# Editing a minibinder against a PTS EIIA type-2 domain

A tyrosine on a surface loop is the landmark of this site on the PTS EIIA type-2 domain-containing protein from Bacillota. Around it lie proline-containing loops, a methionine and a helix bearing leucines and glutamines. The binder was a 66-residue minibinder. All structures and binding changes described here were computed, and none was measured.

Target sequence: MNDTLICDELCELDLDVRSTDEFFEVMSKKAKDLGYVTEQFLSAIKKREQDYPTALPVKPYPVAIPHSDPINIVKQFIAPVRLKNAISWCEMANNDSILSVQIVFLLGFKREEGHVEILQLLLQNFQNEDTMESLLKAATKEEFLEIVKQMEGL

Starting binder: SEFEKMKKQMRDAIEEADLVTLYTVLVDYNTFLDEYGPDEITEEEKKELRELVKKMREAIEELEEQ

The two are predicted to dock like this:
């Protein structure tokens, strides 16, 4: 329970956005209002994602892991989000490839606090197809959060 | 150098052929590009990294099809 970065108050189920820009606008406002990020987070995360896209072609469906420069993070967090509808998201390290993303983990890490291990654990859980299918099938935010919180090692 | 460390990580990930390792190194590559920027490495170094990324992506695609 202690040290979990899964952020209940930044979790969204069936968030109705139509683009990555809109996703960042909505989530950055929430994160700023709740004290997780600085005023500059929105412009930083938009530019970072444009320069270095974060969608991963994992099975059974792609997942995005947008993250920003640590300087804009006030409190660390993992914000698990299911979008109402999948949206176009550029593939990591392959800017010519567009993936259809419905599950997003918005990450707010400070570099010096061991975030590499947490990221590795998250990526390991993405390999569990049953878990990932359950995320899409969750009927409530509480169920969705519970699945995320039960991910091994998180 | 950080460039040589990045190359070694990418080559090792390709040889190991493990999905989590390959994805982890792709994320490390994005961090490397953000910290050092394209203008801080030579065109030949950029080409080497792009070729390694292509090999990493080919490895990922092959593993995902299994």
């Amino acid at each position: 329970m202690n040290d979990t970065l899964i952020c209940d108050e930044l979790c969204e189920l069936d968030l109705d956005v139509r683009s990555t820009d809109e996703f960042f606008e909505v989530m950055s406002k929430k994160a700023k209002d709740l004290g997780y990020v600085t005023e500059q987070f929105l412009s930083a995360i938009k530019k970072r994602e444009q320069d270095y896209p974060t969608a991963l072609p994992v099975k059974p469906y792609p997942v995005a892991i947008p993250h920003s420069d640590p300087i804009n993070i006030v409190k660390q967090f993992i914000a698990p989000v299911r979008l109402k509808n999948a949206i176009s998201w550029c593939e990591m390290a392959n800017n010519d490839s567009i993936l259809s993303v419905q599950i997003v983990f918005l990450l707010g890490f400070k570099r010096e606090e061991g975030h590499v291990e947490i990221l590795q654990l998250l990526l390991q859980n993405f390999q569990n197809e049953d878990t990932m299918e359950s995320l899409l099938k969750a009927a409530t935010k509480e169920e969705f959060l519970e699945i995320v919180k039960q991910m091994e090692g998180l | 150098s950080e460039f040589e460390k990045m190359k070694k990580q990418m080559r090792d990930a390709i040889e190991e052929a493990d999905l989590v390792t390959l994805y982890t190194v792709l994320v490390d590559y994005n961090t490397f590009l953000d910290e050092y920027g394209p203008d801080e490495i030579t065109e030949e170094e950029k080409k080497e990294l792009r070729e390694l990324v292509k090999k990493m992506r080919e490895a990922i695609e092959e593993l995902e099809e299994q």

The binder's second helix supplied most of the starting interface, running from the target's Q127 to that tyrosine, Y52. Its third helix reached the target's K59 and the loop from E91 to N94. Each variant was made from the best design so far and compared with it.

## N30D

For binding to the target, N30D was predicted to be harmful. The binder's N30, on the second helix, had rested against the target's Y52 and M92 and hydrogen-bonded to the backbone of P53. Aspartate has nearly the same shape, but carries a charge and cannot donate a hydrogen bond. That may have suited this spot poorly, although the variant gave no reliable pose to inspect.

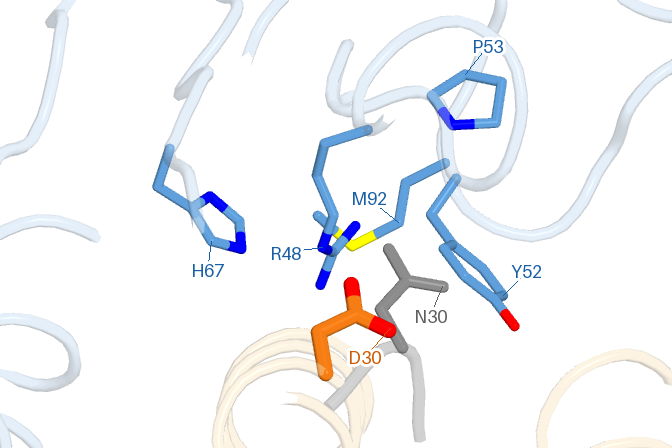
N30D near the target's R48, Y52, P53, H67 and M92, with the old side chain gray, the new one orange and target residues blue. Throughout, dashed lines are the polar contacts of just the one model drawn; the description keeps to bonds found in a majority of the models.

## Y29F

Y29F was scored as affinity-reducing in the prediction. The binder's Y29, also on the second helix, had lain against the target's A93. Phenylalanine removed only the hydroxyl, yet the complex could no longer be modelled with confidence. The starting contacts did not explain why.

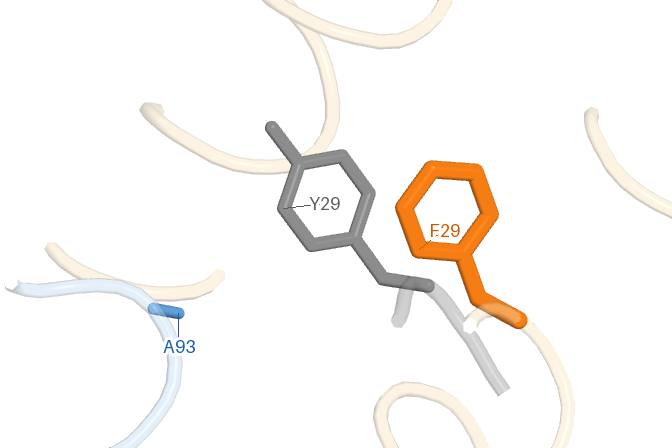
Y29F beside the target's A93.

## V20Y

Within the binder, V20Y decreased the predicted affinity. Early in the second helix, valine had touched the target's L123 and Q124, whereas tyrosine reached V58, F126 and Q127. Other contacts shifted too: the binder's D28 gained a hydrogen bond to the target's Q120, while L19, Y23 and N30 lost their packing against Q127, L123 and Y52, respectively. The large ring probably disturbed how the helix sat.

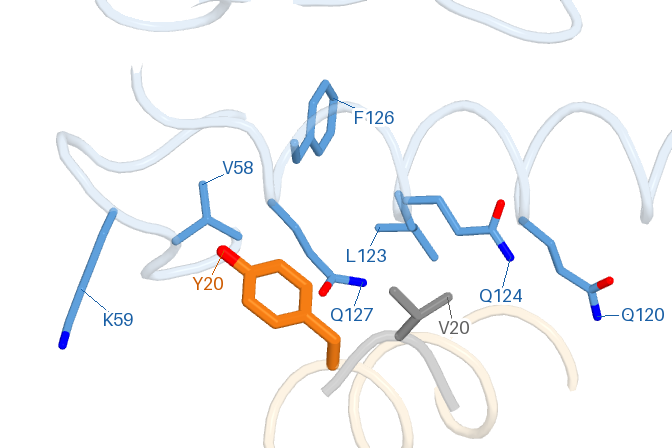
V20Y among the target's V58, L123, Q124, F126 and Q127.

## E64Q

With E64Q included, the binder was expected to outbind the starting design. Near the end of the third helix, glutamate had packed against the target's K59 without forming a salt bridge. Glutamine preserved that contact and added a hydrogen bond to the backbone of P57. An amide can donate to a backbone carbonyl where a carboxylate cannot, which plausibly explained the gain. E64Q was carried forward.

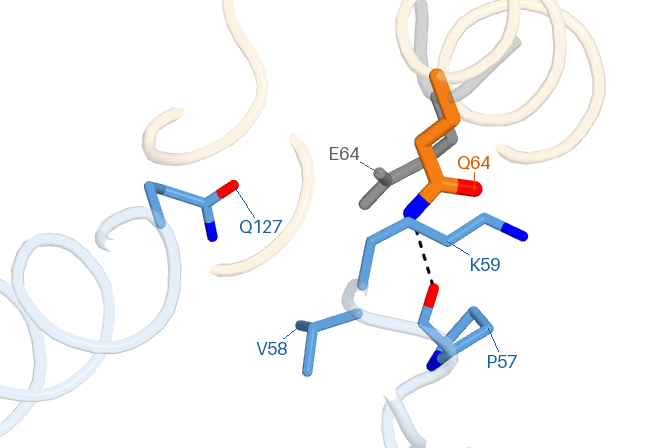
E64Q beside the target's P57, V58 and K59.

## D34Y

With D34Y in place, the binder outperformed the best design so far in the prediction. At the far end of the second helix, aspartate had formed a salt bridge with the target's R48 and a backbone hydrogen bond to Y52, but sat close to the negative D69. Tyrosine gave up both bonds, packed against all three residues and hydrogen-bonded to D69. The binder's N30 also gained a bond to the Y52 backbone.

Replacing a repulsion with a hydrogen bond and broader packing apparently outweighed the lost salt bridge, a reason to check every neighbour of a charged residue. D34Y was kept alongside E64Q.

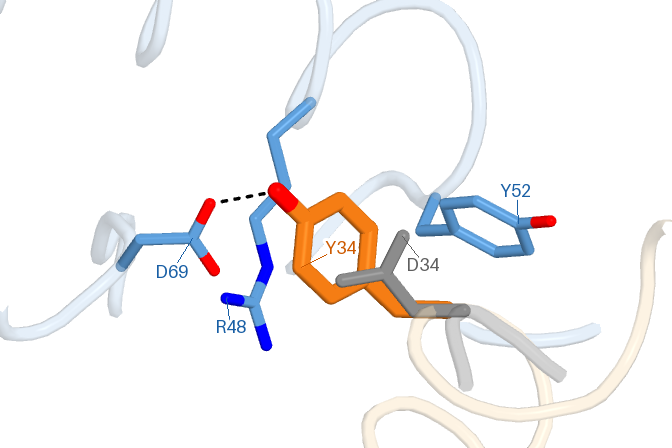
D34Y among the target's R48, Y52 and D69.

## E35D

The binder was predicted to bind about equally well if E35D was made. Its E35 had formed a salt bridge with the target's R111 in the starting design, but by now had no persistent contact. The shorter aspartate had none either, so there was probably little to lose. E35 stayed.

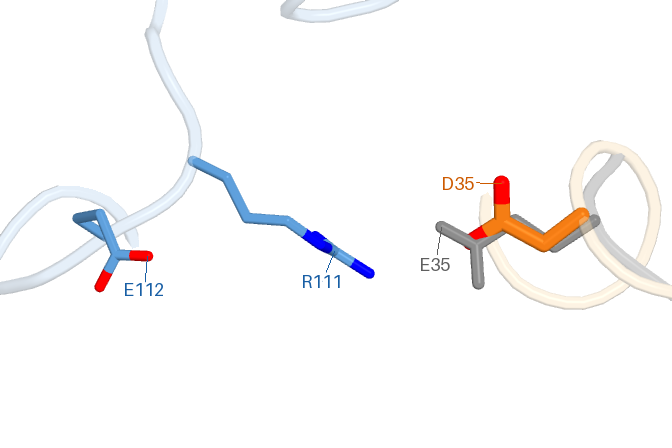
E35D with the target's R111 and E112.

## L33M

For predicted binding, L33M was inconsequential. Both side chains at this second-helix position lay against the target's Y52, and the hydrogen bond through the backbone survived. A similarly sized hydrophobic residue seemed able to do the same job, and leucine was retained.

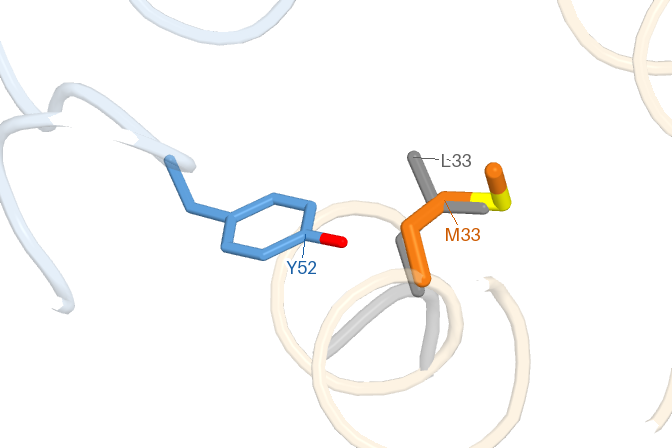
L33M beside the target's Y52.

## Q64M

The prediction marked Q64M as affinity-reducing. Methionine still touched the target's K59 but lost the hydrogen bond to the P57 backbone. Elsewhere, the binder's Y23 and N30 lost bonds to the backbones of P57 and Y52, although T31 gained one to R48. A side chain of similar length was apparently insufficient without the amide.

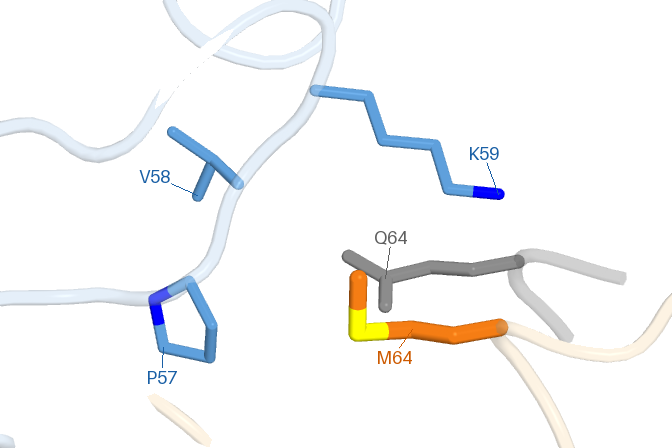
Q64M beside the target's P57, V58 and K59.

## N30D on the E64Q+D34Y background

In this binder, N30D lowered the predicted affinity. This time the pose could be examined. Aspartate remained against the target's Y52 and M92 and formed a salt bridge with R48, but lost asparagine's hydrogen bonds to the backbones of Y52 and P53. The new ion pair may not have repaid the cost of holding a negative charge near backbone carbonyls and nonpolar surface.

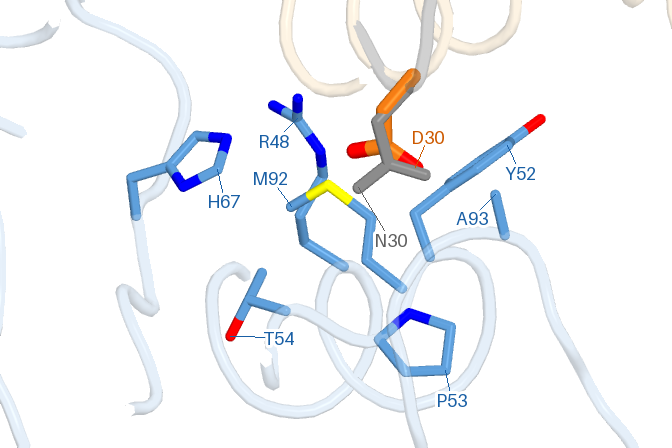
N30D among the target's R48, Y52, P53 and M92.

## T24I

With T24I included, the binder was expected to track the best design so far closely. Threonine, on the second helix, had touched the target's Q120, and isoleucine reached both Q120 and L123. The extra hydrophobic contact brought no clear predicted benefit, so the edit was not kept.

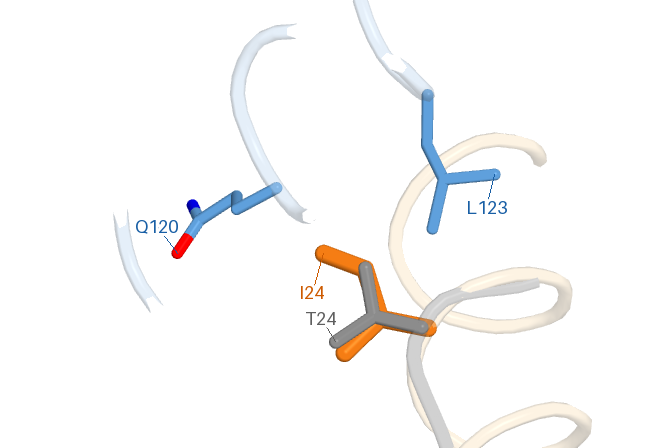
T24I beside the target's Q120 and L123.

## T24K

With T24K in place, the binder roughly matched the best design so far in predicted binding. Lysine lay against the target's L123 instead of Q120. The binder's V20 also picked up L123, while L26 lost M92. Polar, hydrophobic and positive side chains had now fared alike, suggesting a permissive position. Threonine remained.

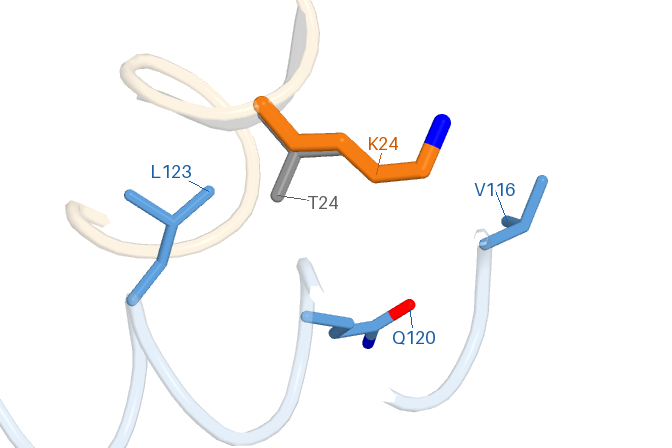
T24K near the target's V116, Q120 and L123.

## N30H

If N30H was made, the binder was predicted to bind worse. Histidine packed against the target's Y52, P53 and M92, but exchanged asparagine's backbone partners, Y52 and P53, for A93. The binder's Y29 also lost contact with A93, and Q64 with K59. The ring may have been too bulky to fit between these loops without moving the binder.

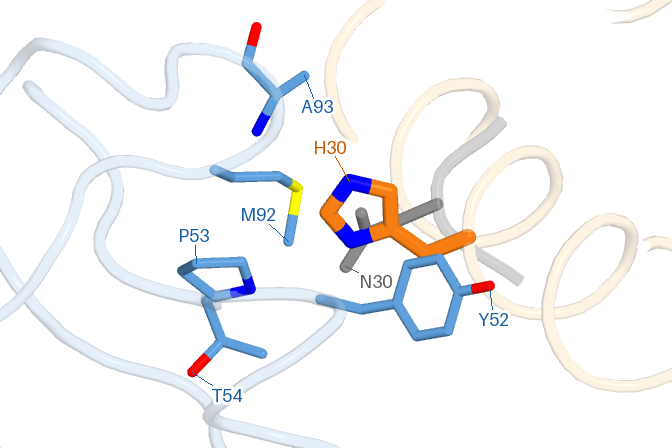
N30H among the target's Y52, P53, M92 and A93.

## Q64L

Q64L was computed to be harmful to binding. Leucine touched the target's P57 and K59, and a backbone hydrogen bond formed with K59, but glutamine's bond to P57 disappeared. The binder's N30 also lost its bond to Y52 and its contact with M92. Glutamate, methionine and leucine all lacked a side-chain donor, which supported the inference that this position benefited from one.

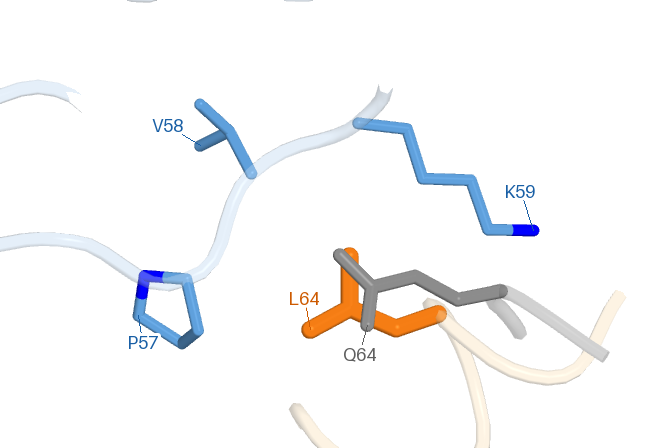
Q64L beside the target's P57, V58 and K59.

## L26F

L26F came out as affinity-reducing in the prediction. The binder's L26, midway along the second helix, had rested on the target's M92. Phenylalanine touched A93 instead. The larger, flatter side chain may have been unable to settle against the methionine as leucine did.

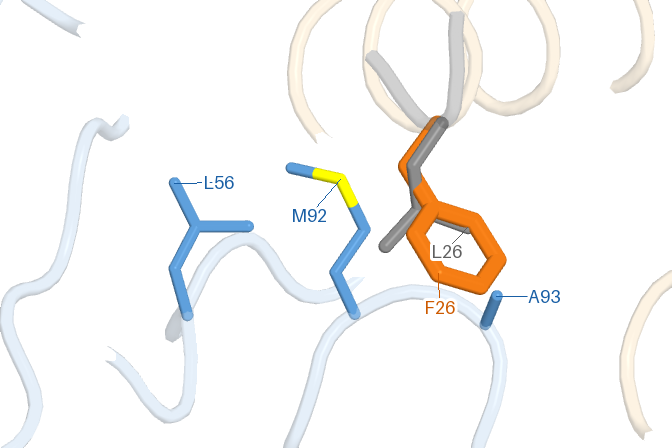
L26F near the target's L56, M92 and A93.

## L19Y

Within the binder, L19Y decreased the expected affinity. Leucine, near the start of the second helix, had only grazed the target's Q127, and tyrosine packed against it more fully. The binder's V20 and T31 also gained contacts, while Y23 lost its hydrogen bond to the P57 backbone. These changes offered no clear explanation for the result.

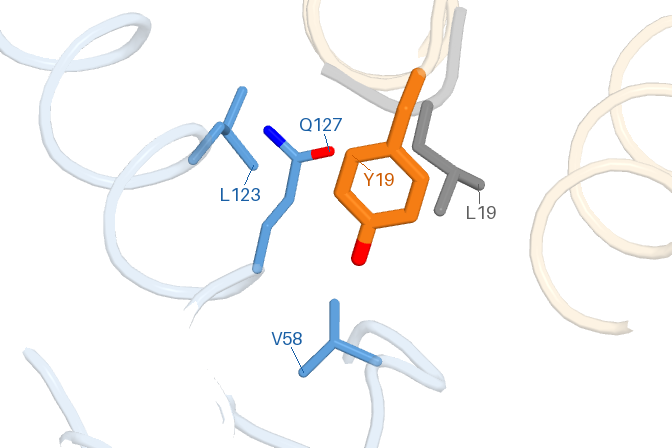
L19Y near the target's V58, L123 and Q127.

## Y23F

With Y23F included, the binder was predicted to outbind the best design so far. Tyrosine, on the second helix, had lain among the target's L56, P57, V58, L123 and Q127 and hydrogen-bonded to the P57 backbone. Phenylalanine lost that bond and the L123 contact but kept the rest, and the binder's V27 gained contact with the target's I65.

This patch was largely hydrophobic, so removing the hydroxyl may have lowered the cost of burying the ring or let the helix settle more closely. The binder's Q64 also still bonded to P57. Y23F was carried forward.

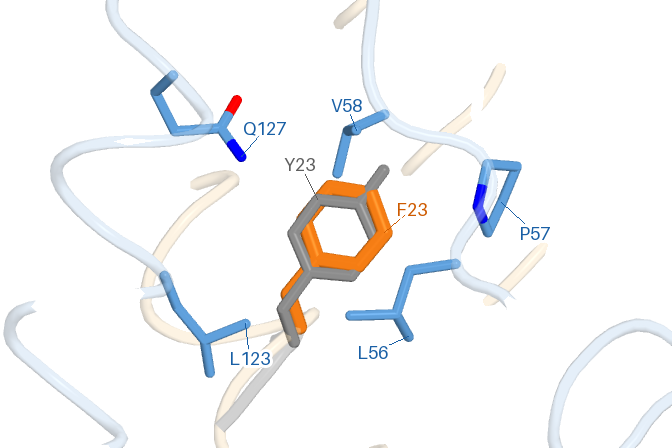
Y23F among the target's L56, P57, V58, L123 and Q127.

## N30T

With N30T in place, the binder's predicted binding stayed about level. Threonine touched the target's Y52 and M92 without making asparagine's bonds to the Y52 and P53 backbones. The binder's L26 and V27 also lost contact with M92 and I65, respectively.

On this background, then, those hydrogen bonds appeared dispensable. Charge and bulk probably explained the aspartate and histidine results better than lost bonds alone. Asparagine was retained.

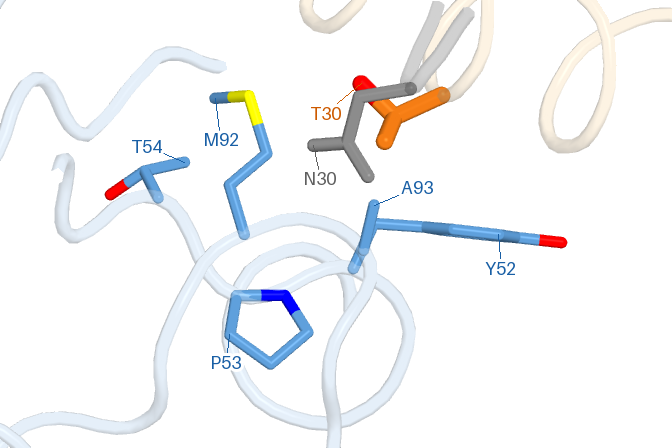
N30T among the target's Y52, P53, M92 and A93.

## L26I

The binder was expected to bind about as well if L26I was made. Isoleucine preserved leucine's contact with the target's M92, which phenylalanine had lost. The position seemed to accept different branching in an aliphatic side chain of the same size. The edit was not adopted.

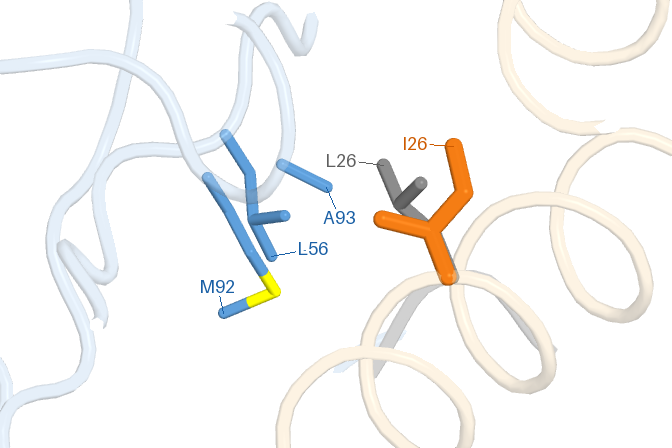
L26I near the target's L56, M92 and A93.

## The best design and what this target wants

The best design overall was Y23F+D34Y+E64Q. It was predicted to bind far better than the start, with a confidently modelled interface.

Final binder: SEFEKMKKQMRDAIEEADLVTLFTVLVDYNTFLYEYGPDEITEEEKKELRELVKKMREAIEELQEQ

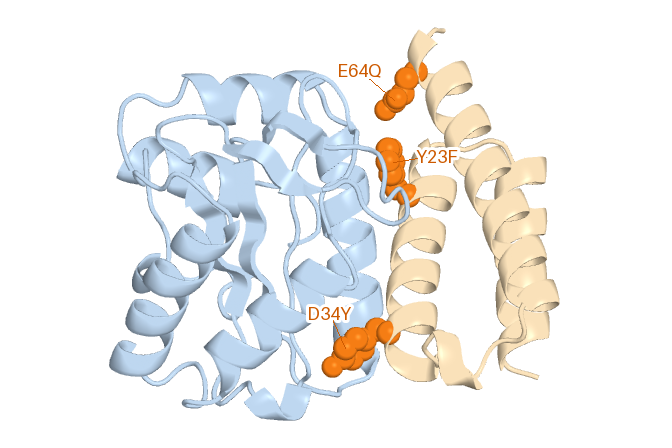
The whole final complex, with the target pale blue, the binder pale orange and the side chains that differ from the start as orange spheres.

The predictions favored a hydrophobic centre on the binder's second helix. Phenylalanine at 23 covered the target's L56, P57 and V58, while leucine or isoleucine at 26 met M92. The binder's V27, which was never varied, touched the target's L56, I65, M92 and L119.

Around the target's Y52, they favored a small neutral residue at binder position 30, leucine or methionine at 33, and tyrosine at 34 to pack against R48 and bond to D69. On the third helix, glutamine at 64 supplied a donor for the target's P57 backbone, and the untested R57 contacted the target's A93 and N94. Binder positions 24 and 35 tolerated the substitutions tried.

The predictions argued against tyrosine at binder positions 19 and 20, phenylalanine at 26 or in place of Y29, aspartate or histidine at 30, and methionine or leucine at 64. They also disfavored the original aspartate at 34 and glutamate at 64. Extra contacts alone did not reliably help, and the favored side chains were those whose size and polarity suited their immediate neighbours on the target.